# Changes to a nanobody against Gar1

The target was the H/ACA RNA-protein complex protein Gar1 from the TACK group.

Target sequence: MRKIGRIEKVTRSRNFLVKAEGVIFSDPKDAPILSEDLRMLGIVRDVIGPVDSPYLLVKILVPLDKASEFVGKDVYMPSSKKEWRTLSEKIKREF

Starting nanobody sequence: QVQLQESGGGLVQPGGSLRLSCAASGLSIELRTMSWYRQAPGKERELVATTRPLGSSTQYADSVKGRFTISRDNAKNTVSLQMNSLKPEDTAVYYCNLGIYWLDREREYWGQGTQVTVSS

In silico complex, binder last:
């Protein structure tokens, strides 16, 4: 799991705007975005802004009336598709 | 079966210290948000402290900041609450809570509680 950035706001188009921390090394499109609680908050749809100050546009998957609770919070992304499969299988098995 | 068992409660004088422990069985706490809540007689249950699996994130109620410390030991599958500088208003039953999130659903588990009494 990698800390990828912080939620800056909820947009009118029902996305999180995530201020990315550091360099984005691989295309994050369709990557899951997780809270500090390992809750799946959304899916990356696009990377926008300058290369040295990128933002992630993240489709919100939590109820919109709860989305504002995550503004200002750090968010995480799996380092690989394999890591995501392993993590989600473990969570599902224990749910 | 997931079970949470609190221990470490008791009677203590104002200014004293106690350490609560919560042993989890039936699943690993490593990937879980663990919290302590408390409930005083005639009052609603309130959040005291939280520790999250990512980011070494901890959170405290304003009334306990600087006095209480939550910690986790993944190897022992336990979460603890160190309570220093105790006050009579800290008197309550303290509950351990474990949260799980899956897609748009959530589940939580509660311990049975341990009594903390701060009295002269």
């Amino acid at each position: 799991m990698r800390k990828i950035g912080r939620i800056e706001k909820v947009t009118r188009s029902r996305n999180f705007l995530v201020k990315a921390e550091g360099v984005i090394f691989s295309d994050p499109k369709d990557a899951p975005i997780l809270s500090e609680d390992l809750r799946m908050l959304g899916i990356v749809r696009d990377v926008i802004g300058p290369v040295d100050s990128p933002y992630l546009l993240v489709k919100i998957l939590v109820p919109l009336d709860k989305a504002s609770e995550f503004v200002g919070k750090d968010v995480y992304m799996p380092s690989s598709k394999k890591e995501w499969r392993t993590l989600s299988e473990k969570i599902k098995r224990e749910f | 079966q997931v079970q949470l068992q609190e221990s470490g409660g008791g009677l203590v004088q104002p200014g004293g210290s106690l350490r609560l422990s919560c042993a989890a069985s039936g699943l690993s706490i490593e990937l879980r948000t663990m919290s302590w809540y408390r409930q005083a007689p005639g009052k609603e249950r309130e959040l005291v402290a939280t520790t999250r699996p990512l980011g070494s994130s901890t959170q405290y109620a304003d009334s306990v900041k600087g006095r209480f410390t939550i910690s986790r030991d993944n190897a022992k599958n336990t979460v603890s609450l160190q309570m220093n500088s105790l006050k009579p208003e800290d008197t309550a039953v303290y509950y351990c809570n474990l949260g799980i999130y899956w897609l748009d659903r959530e589940r939580e588990y509660w311990g049975q509680g341990t009594q903390v009494t701060v009295s002269s």

All structures and binding outcomes here are predictions from modelled interfaces, not measurements.

## Mutant 1: R32N, R52N and R107Y

What R32N, R52N and R107Y did to predicted binding was weaken it sharply. In the starting nanobody, R32 in CDR1 formed a salt bridge with target E94, R52 in CDR2 paired with target D37, and R107 in CDR3 lay against target F95. Asparagine cannot supply arginine's positive charge, which may explain the loss, but the mutant could not be placed reliably. The starting design remained the current lead.

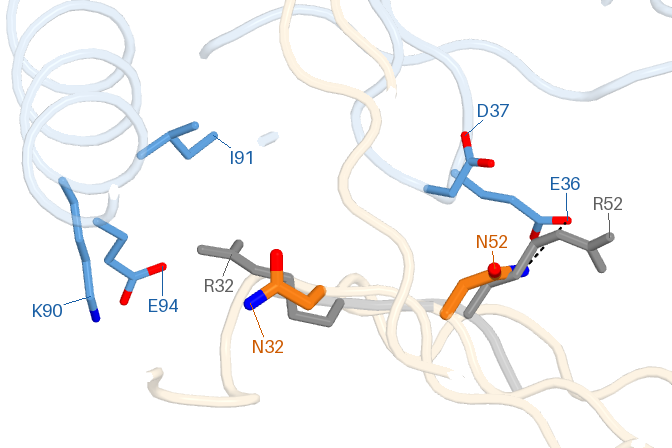
Binder changes R52N and R32N, with old side chains in gray, new ones in orange, and target residues including D37 and E94 in blue. Dashes in these pictures mark polar contacts in a single prediction; the text follows the consensus of the predictions, so the two can differ.

## Mutant 2: S57H and I100G

S57H with I100G was a large predicted regression from the current lead. Binder S57 in CDR2 had hydrogen-bonded to target E36, and I100 in CDR3 had rested against target F95. Histidine may be too bulky for serine's place, and glycine offers an aromatic ring no side chain to lean on. Without a trustworthy model of the complex, both explanations stayed tentative.

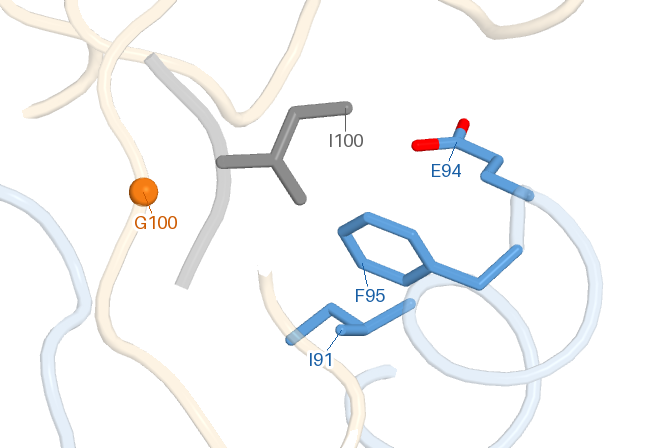
Binder change I100G beside target I91, E94 and F95.

## Mutant 3: R52N, I100L and Y101E

Once R52N, I100L and Y101E were made, the binder was expected to grip far more loosely than the current lead. Binder R52 and Y101 in CDR3 had both touched target D37, with Y101 also reaching target R39. Removing a positive charge and adding a negative one near that aspartate plausibly outweighed the subtler leucine swap beside target F95, although the new contacts were uncertain.

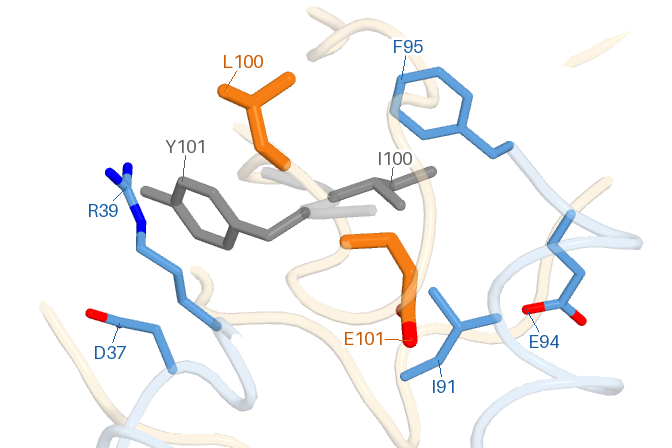
Binder changes Y101E and I100L, laid onto the earlier design's pose, near target D37, R39 and F95.

## Mutant 4: L27I and G55P

In the computational screen, L27I with G55P was predicted to leave binding about unchanged. In CDR1, I27 settled against target E94, which leucine had only grazed, while P55 in CDR2 gave up glycine's faint contact with target Y76. Binder W102, L103 and D104 gained contacts with target W84, M40 and P63, respectively, but binder L54 lost its backbone hydrogen bond to target E36. Gains and losses may have cancelled, and neither change was kept.

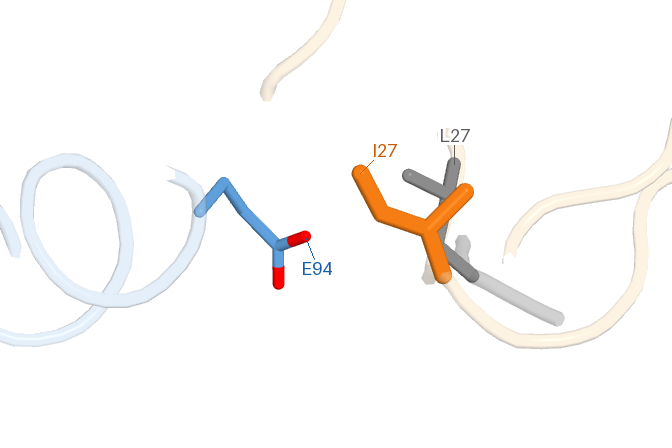
Binder change L27I beside target E94.

## Mutant 5: L27N, I100Q and Y101F

For L27N, I100Q and Y101F, the computed call was much worse. Polar amides replaced hydrophobic side chains near target E94 and F95, and the binder ring lying against target D37 and R39 lost its hydroxyl. Glutamine probably suited the target's F95 less well than isoleucine, but no dependable binding mode emerged to support that reading.

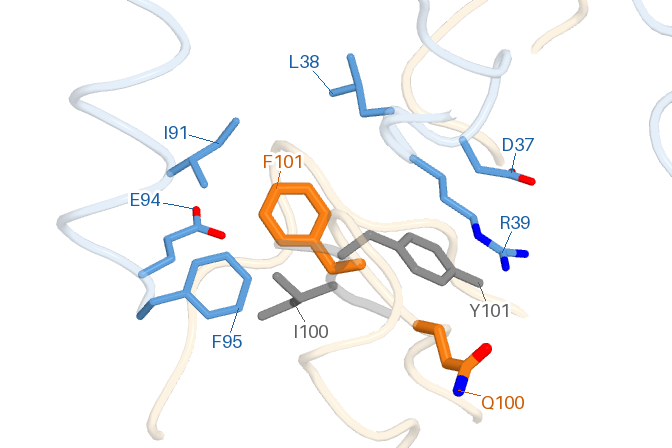
Binder changes Y101F and I100Q near target D37, R39 and F95.

## Mutant 6: T33Y, P53R and Y101S

The predicted effect of T33Y, P53R and Y101S was to weaken binding greatly. Binder T33 in CDR1 had hydrogen-bonded to target D37, and P53 in CDR2 had fitted against target D37 and L38. Much larger residues could crowd that patch, while serine would remove the ring covering target D37 and R39. The modelling left the mutant's position unresolved.

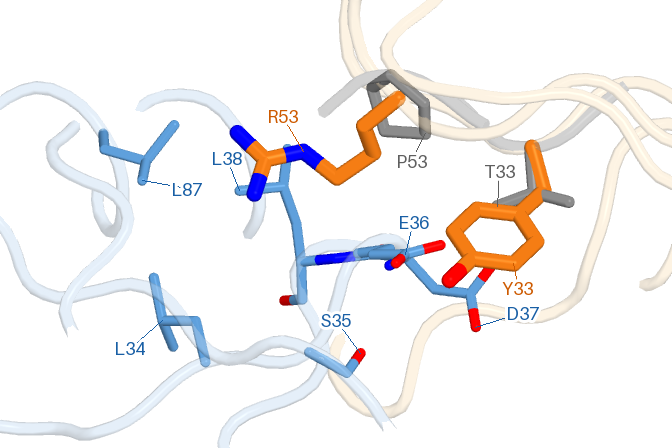
Binder changes P53R and T33Y, laid onto the earlier design's pose, near target E36, D37 and L38.

## Mutant 7: Y101W, W102F and E106R

Y101W, W102F and E106R, all in CDR3, registered as a predicted improvement on the current lead. Binder W101 kept tyrosine's partners, target D37 and R39, and F102 stayed against target I91, K92 and F95 while letting go of S88. E106R gave up a salt bridge with target R39 for a glancing contact with target F95, and binder L27 closed in on target E94.

The broader indole may have covered the target's R39 better, but the contacts did not clearly explain the gain. All three changes were carried forward in the new current lead.

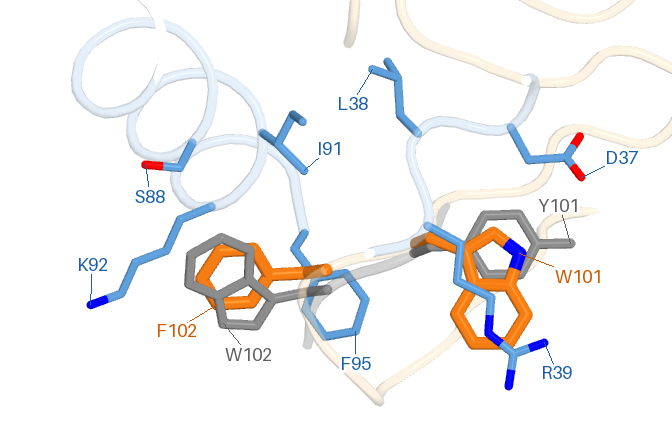
Binder changes W102F and Y101W with target D37, R39, I91, K92 and F95.

## Mutant 8: P53A and W101Y

With P53A and W101Y in place, the modelled grip was looser than the current lead's. Binder A53 still touched target D37 and L38 and added a backbone hydrogen bond to target E36, while Y101 retained target D37 and R39. Since no partner disappeared, the cost may have lain in losing proline's rigidity, tryptophan's larger surface, or both.

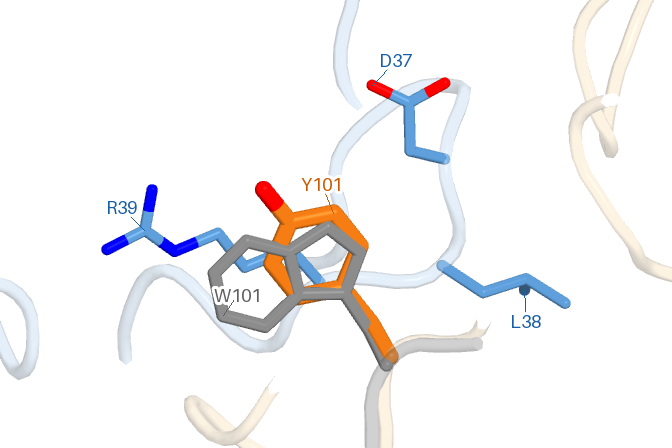
Binder change W101Y beside target D37, L38 and R39.

## Mutant 9: L27Y and F102L

L27Y with F102L was predicted to strengthen binding. Both positions actually made less contact: Y27 only brushed target E94, and L102 kept target K92 and F95 but released I91. Elsewhere, binder L31 in CDR1 picked up target I91, binder R32 gained a hydrogen bond to the backbone of target E94, and binder S57 nestled against target E36.

The smaller residue at 102 may have let CDR1 seat more closely on the target's helix, though Y27 could also have contributed. This mutant became the current lead.

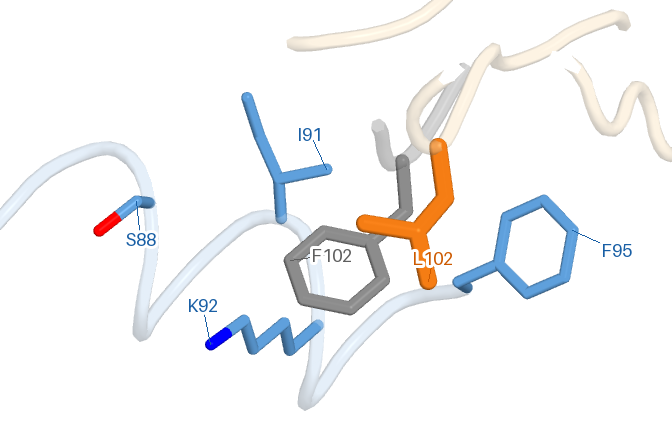
Binder change F102L beside target S88, I91, K92 and F95.

## Mutant 10: L31F and R32S

The prediction for L31F with R32S came out worse. Binder F31 kept target L38 and K90 but traded I91 for L87. S32 made no lasting contact, forfeiting arginine's salt bridge and hydrogen bond with target E94. The salt bridge from binder E30 to target K90 also went, as did the hydrogen bond from binder R107 to the backbone of target F95, suggesting a disturbance beyond the changed residues.

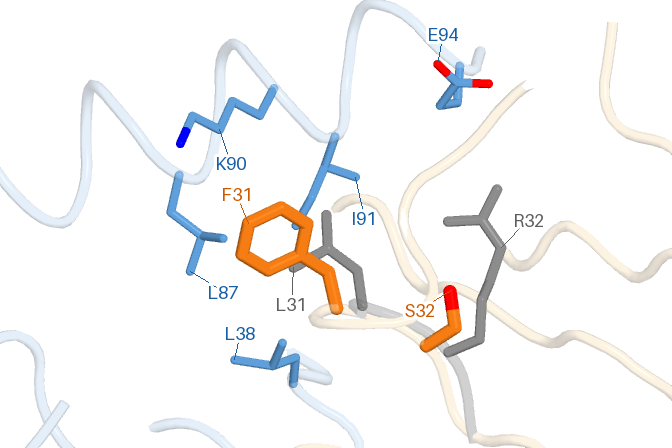
Binder changes L31F and R32S near target L38, L87, K90, I91 and E94.

## Mutant 11: L31Y, S57K and L102N

What L31Y, S57K and L102N did was weaken predicted binding severely. Binder Y31 touched target L38 and L87 but lost K90 and I91, and K57 failed to replace serine's hydrogen bond to target E36, despite its complementary charge. N102 put a polar amide against hydrophobic target I91 and F95. Binder E30 lost its salt bridge and R32 its hydrogen bond to the target backbone, consistent with a displaced CDR1.

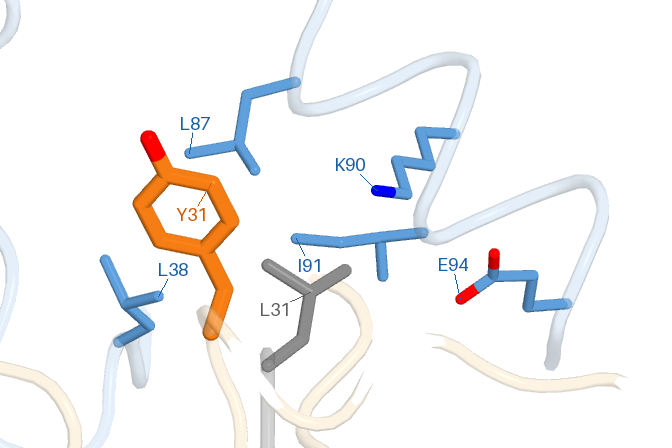
Binder change L31Y among target L38, L87, K90 and I91.

## Mutant 12: G55W and W101P

G55W with W101P marked a steep computed decline from the current lead. Binder G55 had skimmed target Y76, where tryptophan may not have had room. Proline at 101 removed the indole resting on target R39 and could also have bent CDR3. No convincing complex was obtained to distinguish these possibilities.

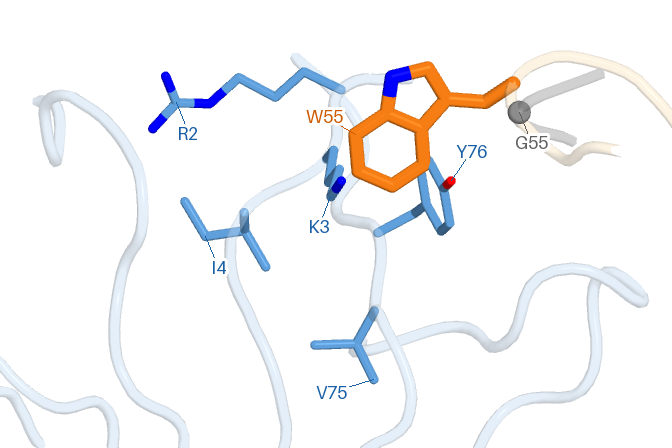
Binder change G55W, laid onto the earlier design's pose, near target K3, V75 and Y76.

## Mutant 13: W101Y and L102F

After W101Y and L102F, the binder was expected to hold less tightly than the current lead. Yet Y101 touched target D37 as well as R39, and F102 regained target I91. Binder L103 even added a backbone hydrogen bond to target M40, and binder D104 a salt bridge with target R39. These added contacts did not account for the decline.

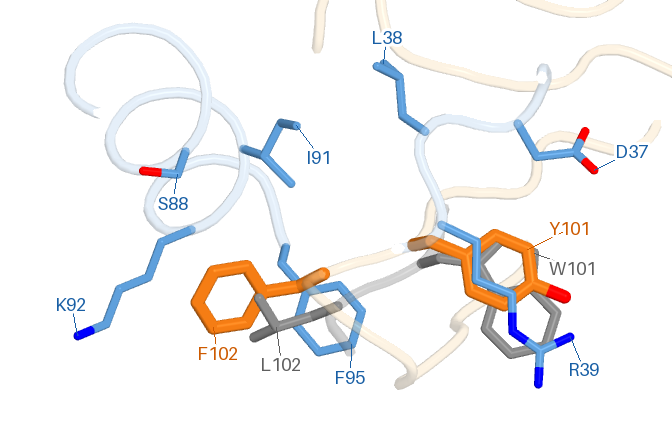
Binder changes W101Y and L102F with target D37, R39, I91, K92 and F95.

## Mutant 14: P53A and L102F

The screen predicted much weaker binding for P53A with L102F. Binder A53 again made a backbone hydrogen bond to target E36, in place of proline's packing there. As F102 took up target I91, binder L31 lost target K90 and I91, and binder E30 lost its salt bridge. Competition for the target's I91 could not be the whole explanation, because mutant 13 carried F102 without those losses.

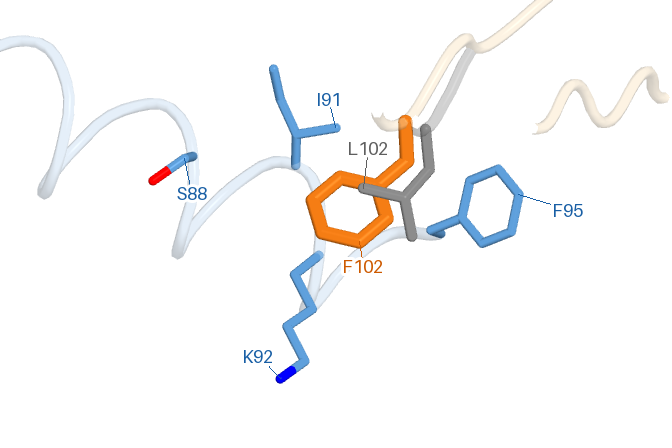
Binder change L102F near target I91, K92 and F95.

## Mutant 15: L31W, W101F and L103N

On L31W, W101F and L103N, the computed verdict was far worse. Binder W31 lay against target L38 and L87, away from K90 and I91, and the binder's E30 salt bridge and R32 hydrogen bond disappeared. F101 touched target D37 and R39, while N103 kept a marginal contact with target R39 and lost that with M40. The resemblance to mutant 11 pointed toward bulk at position 31, without isolating it.

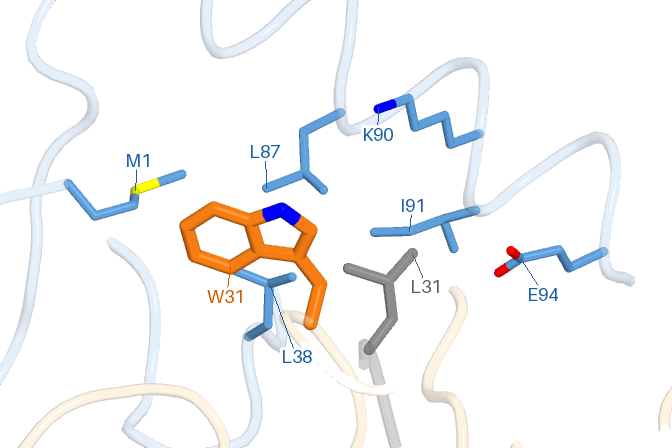
Binder change L31W among target L38, L87, K90 and I91.

## Mutant 16: L31F, W101Y and L102F

The effect of L31F, W101Y and L102F was to weaken predicted binding. Binder Y101 and F102 found the same partners as in mutant 13, and the backbone hydrogen bond from binder L103 to target M40 returned. F31 touched target L38 and L87 but neither K90 nor I91, and binder E30 again lost target K90. A ring at 31 seemed to fit this helix less well than leucine.

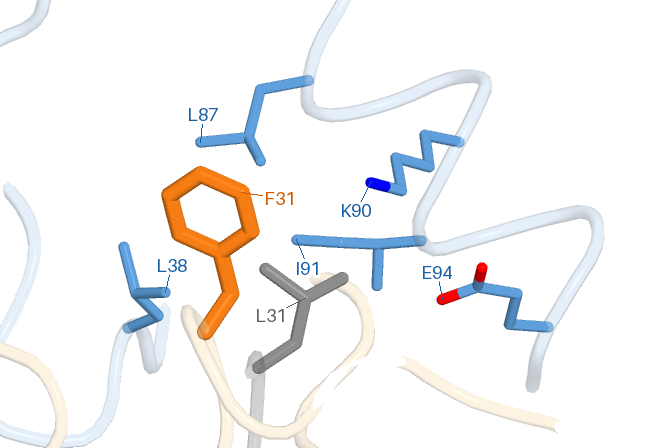
Binder change L31F among target L38, L87, K90 and I91.

## The final design and what Gar1 wants

The best design was mutant 9, which differed from the start by L27Y, Y101W, W102L and E106R. It was predicted to bind far better than the starting nanobody, with moderate confidence in the modelled interface.

Final sequence: QVQLQESGGGLVQPGGSLRLSCAASGYSIELRTMSWYRQAPGKERELVATTRPLGSSTQYADSVKGRFTISRDNAKNTVSLQMNSLKPEDTAVYYCNLGIWLLDRRREYWGQGTQVTVSS

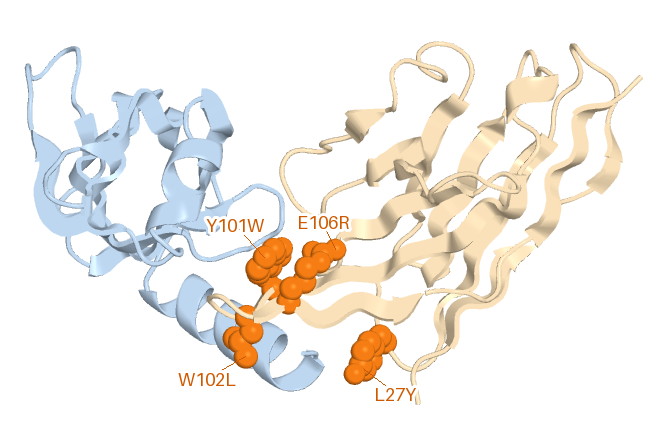
The whole final complex, with the target pale blue, the binder pale orange, and side chains that differ from the start as orange spheres.

Around the target's E36, D37 and L38, the predictions favored a positive charge at binder position 52, small hydrogen-bonding side chains at 33 and 57, and proline at 53. Beside these, binder L54, which was never varied, contacted target M1, L38 and Y76. Along the target's helix, they favored binder L31 against target K90 and I91, flanked by binder E30 and R32 pairing with target K90 and E94, respectively.

In CDR3, the favored combination was tryptophan at 101 against target R39 and leucine at 102 against target K92 and F95, with binder I100, R105 and R107 also gathered around that phenylalanine. Binder Y27 and R106 came with the improvements but made little direct contact.

The predictions disfavored mutants with an aromatic residue at binder position 31, no arginine at 32 or 52, larger side chains at 33 or 57, or any replacement of P53, I100 or W101. Because changes always came in groups, each preference remains an inference. Overall, the predictions favored keeping CDR1 and CDR2 closely seated over simply adding contacts in CDR3.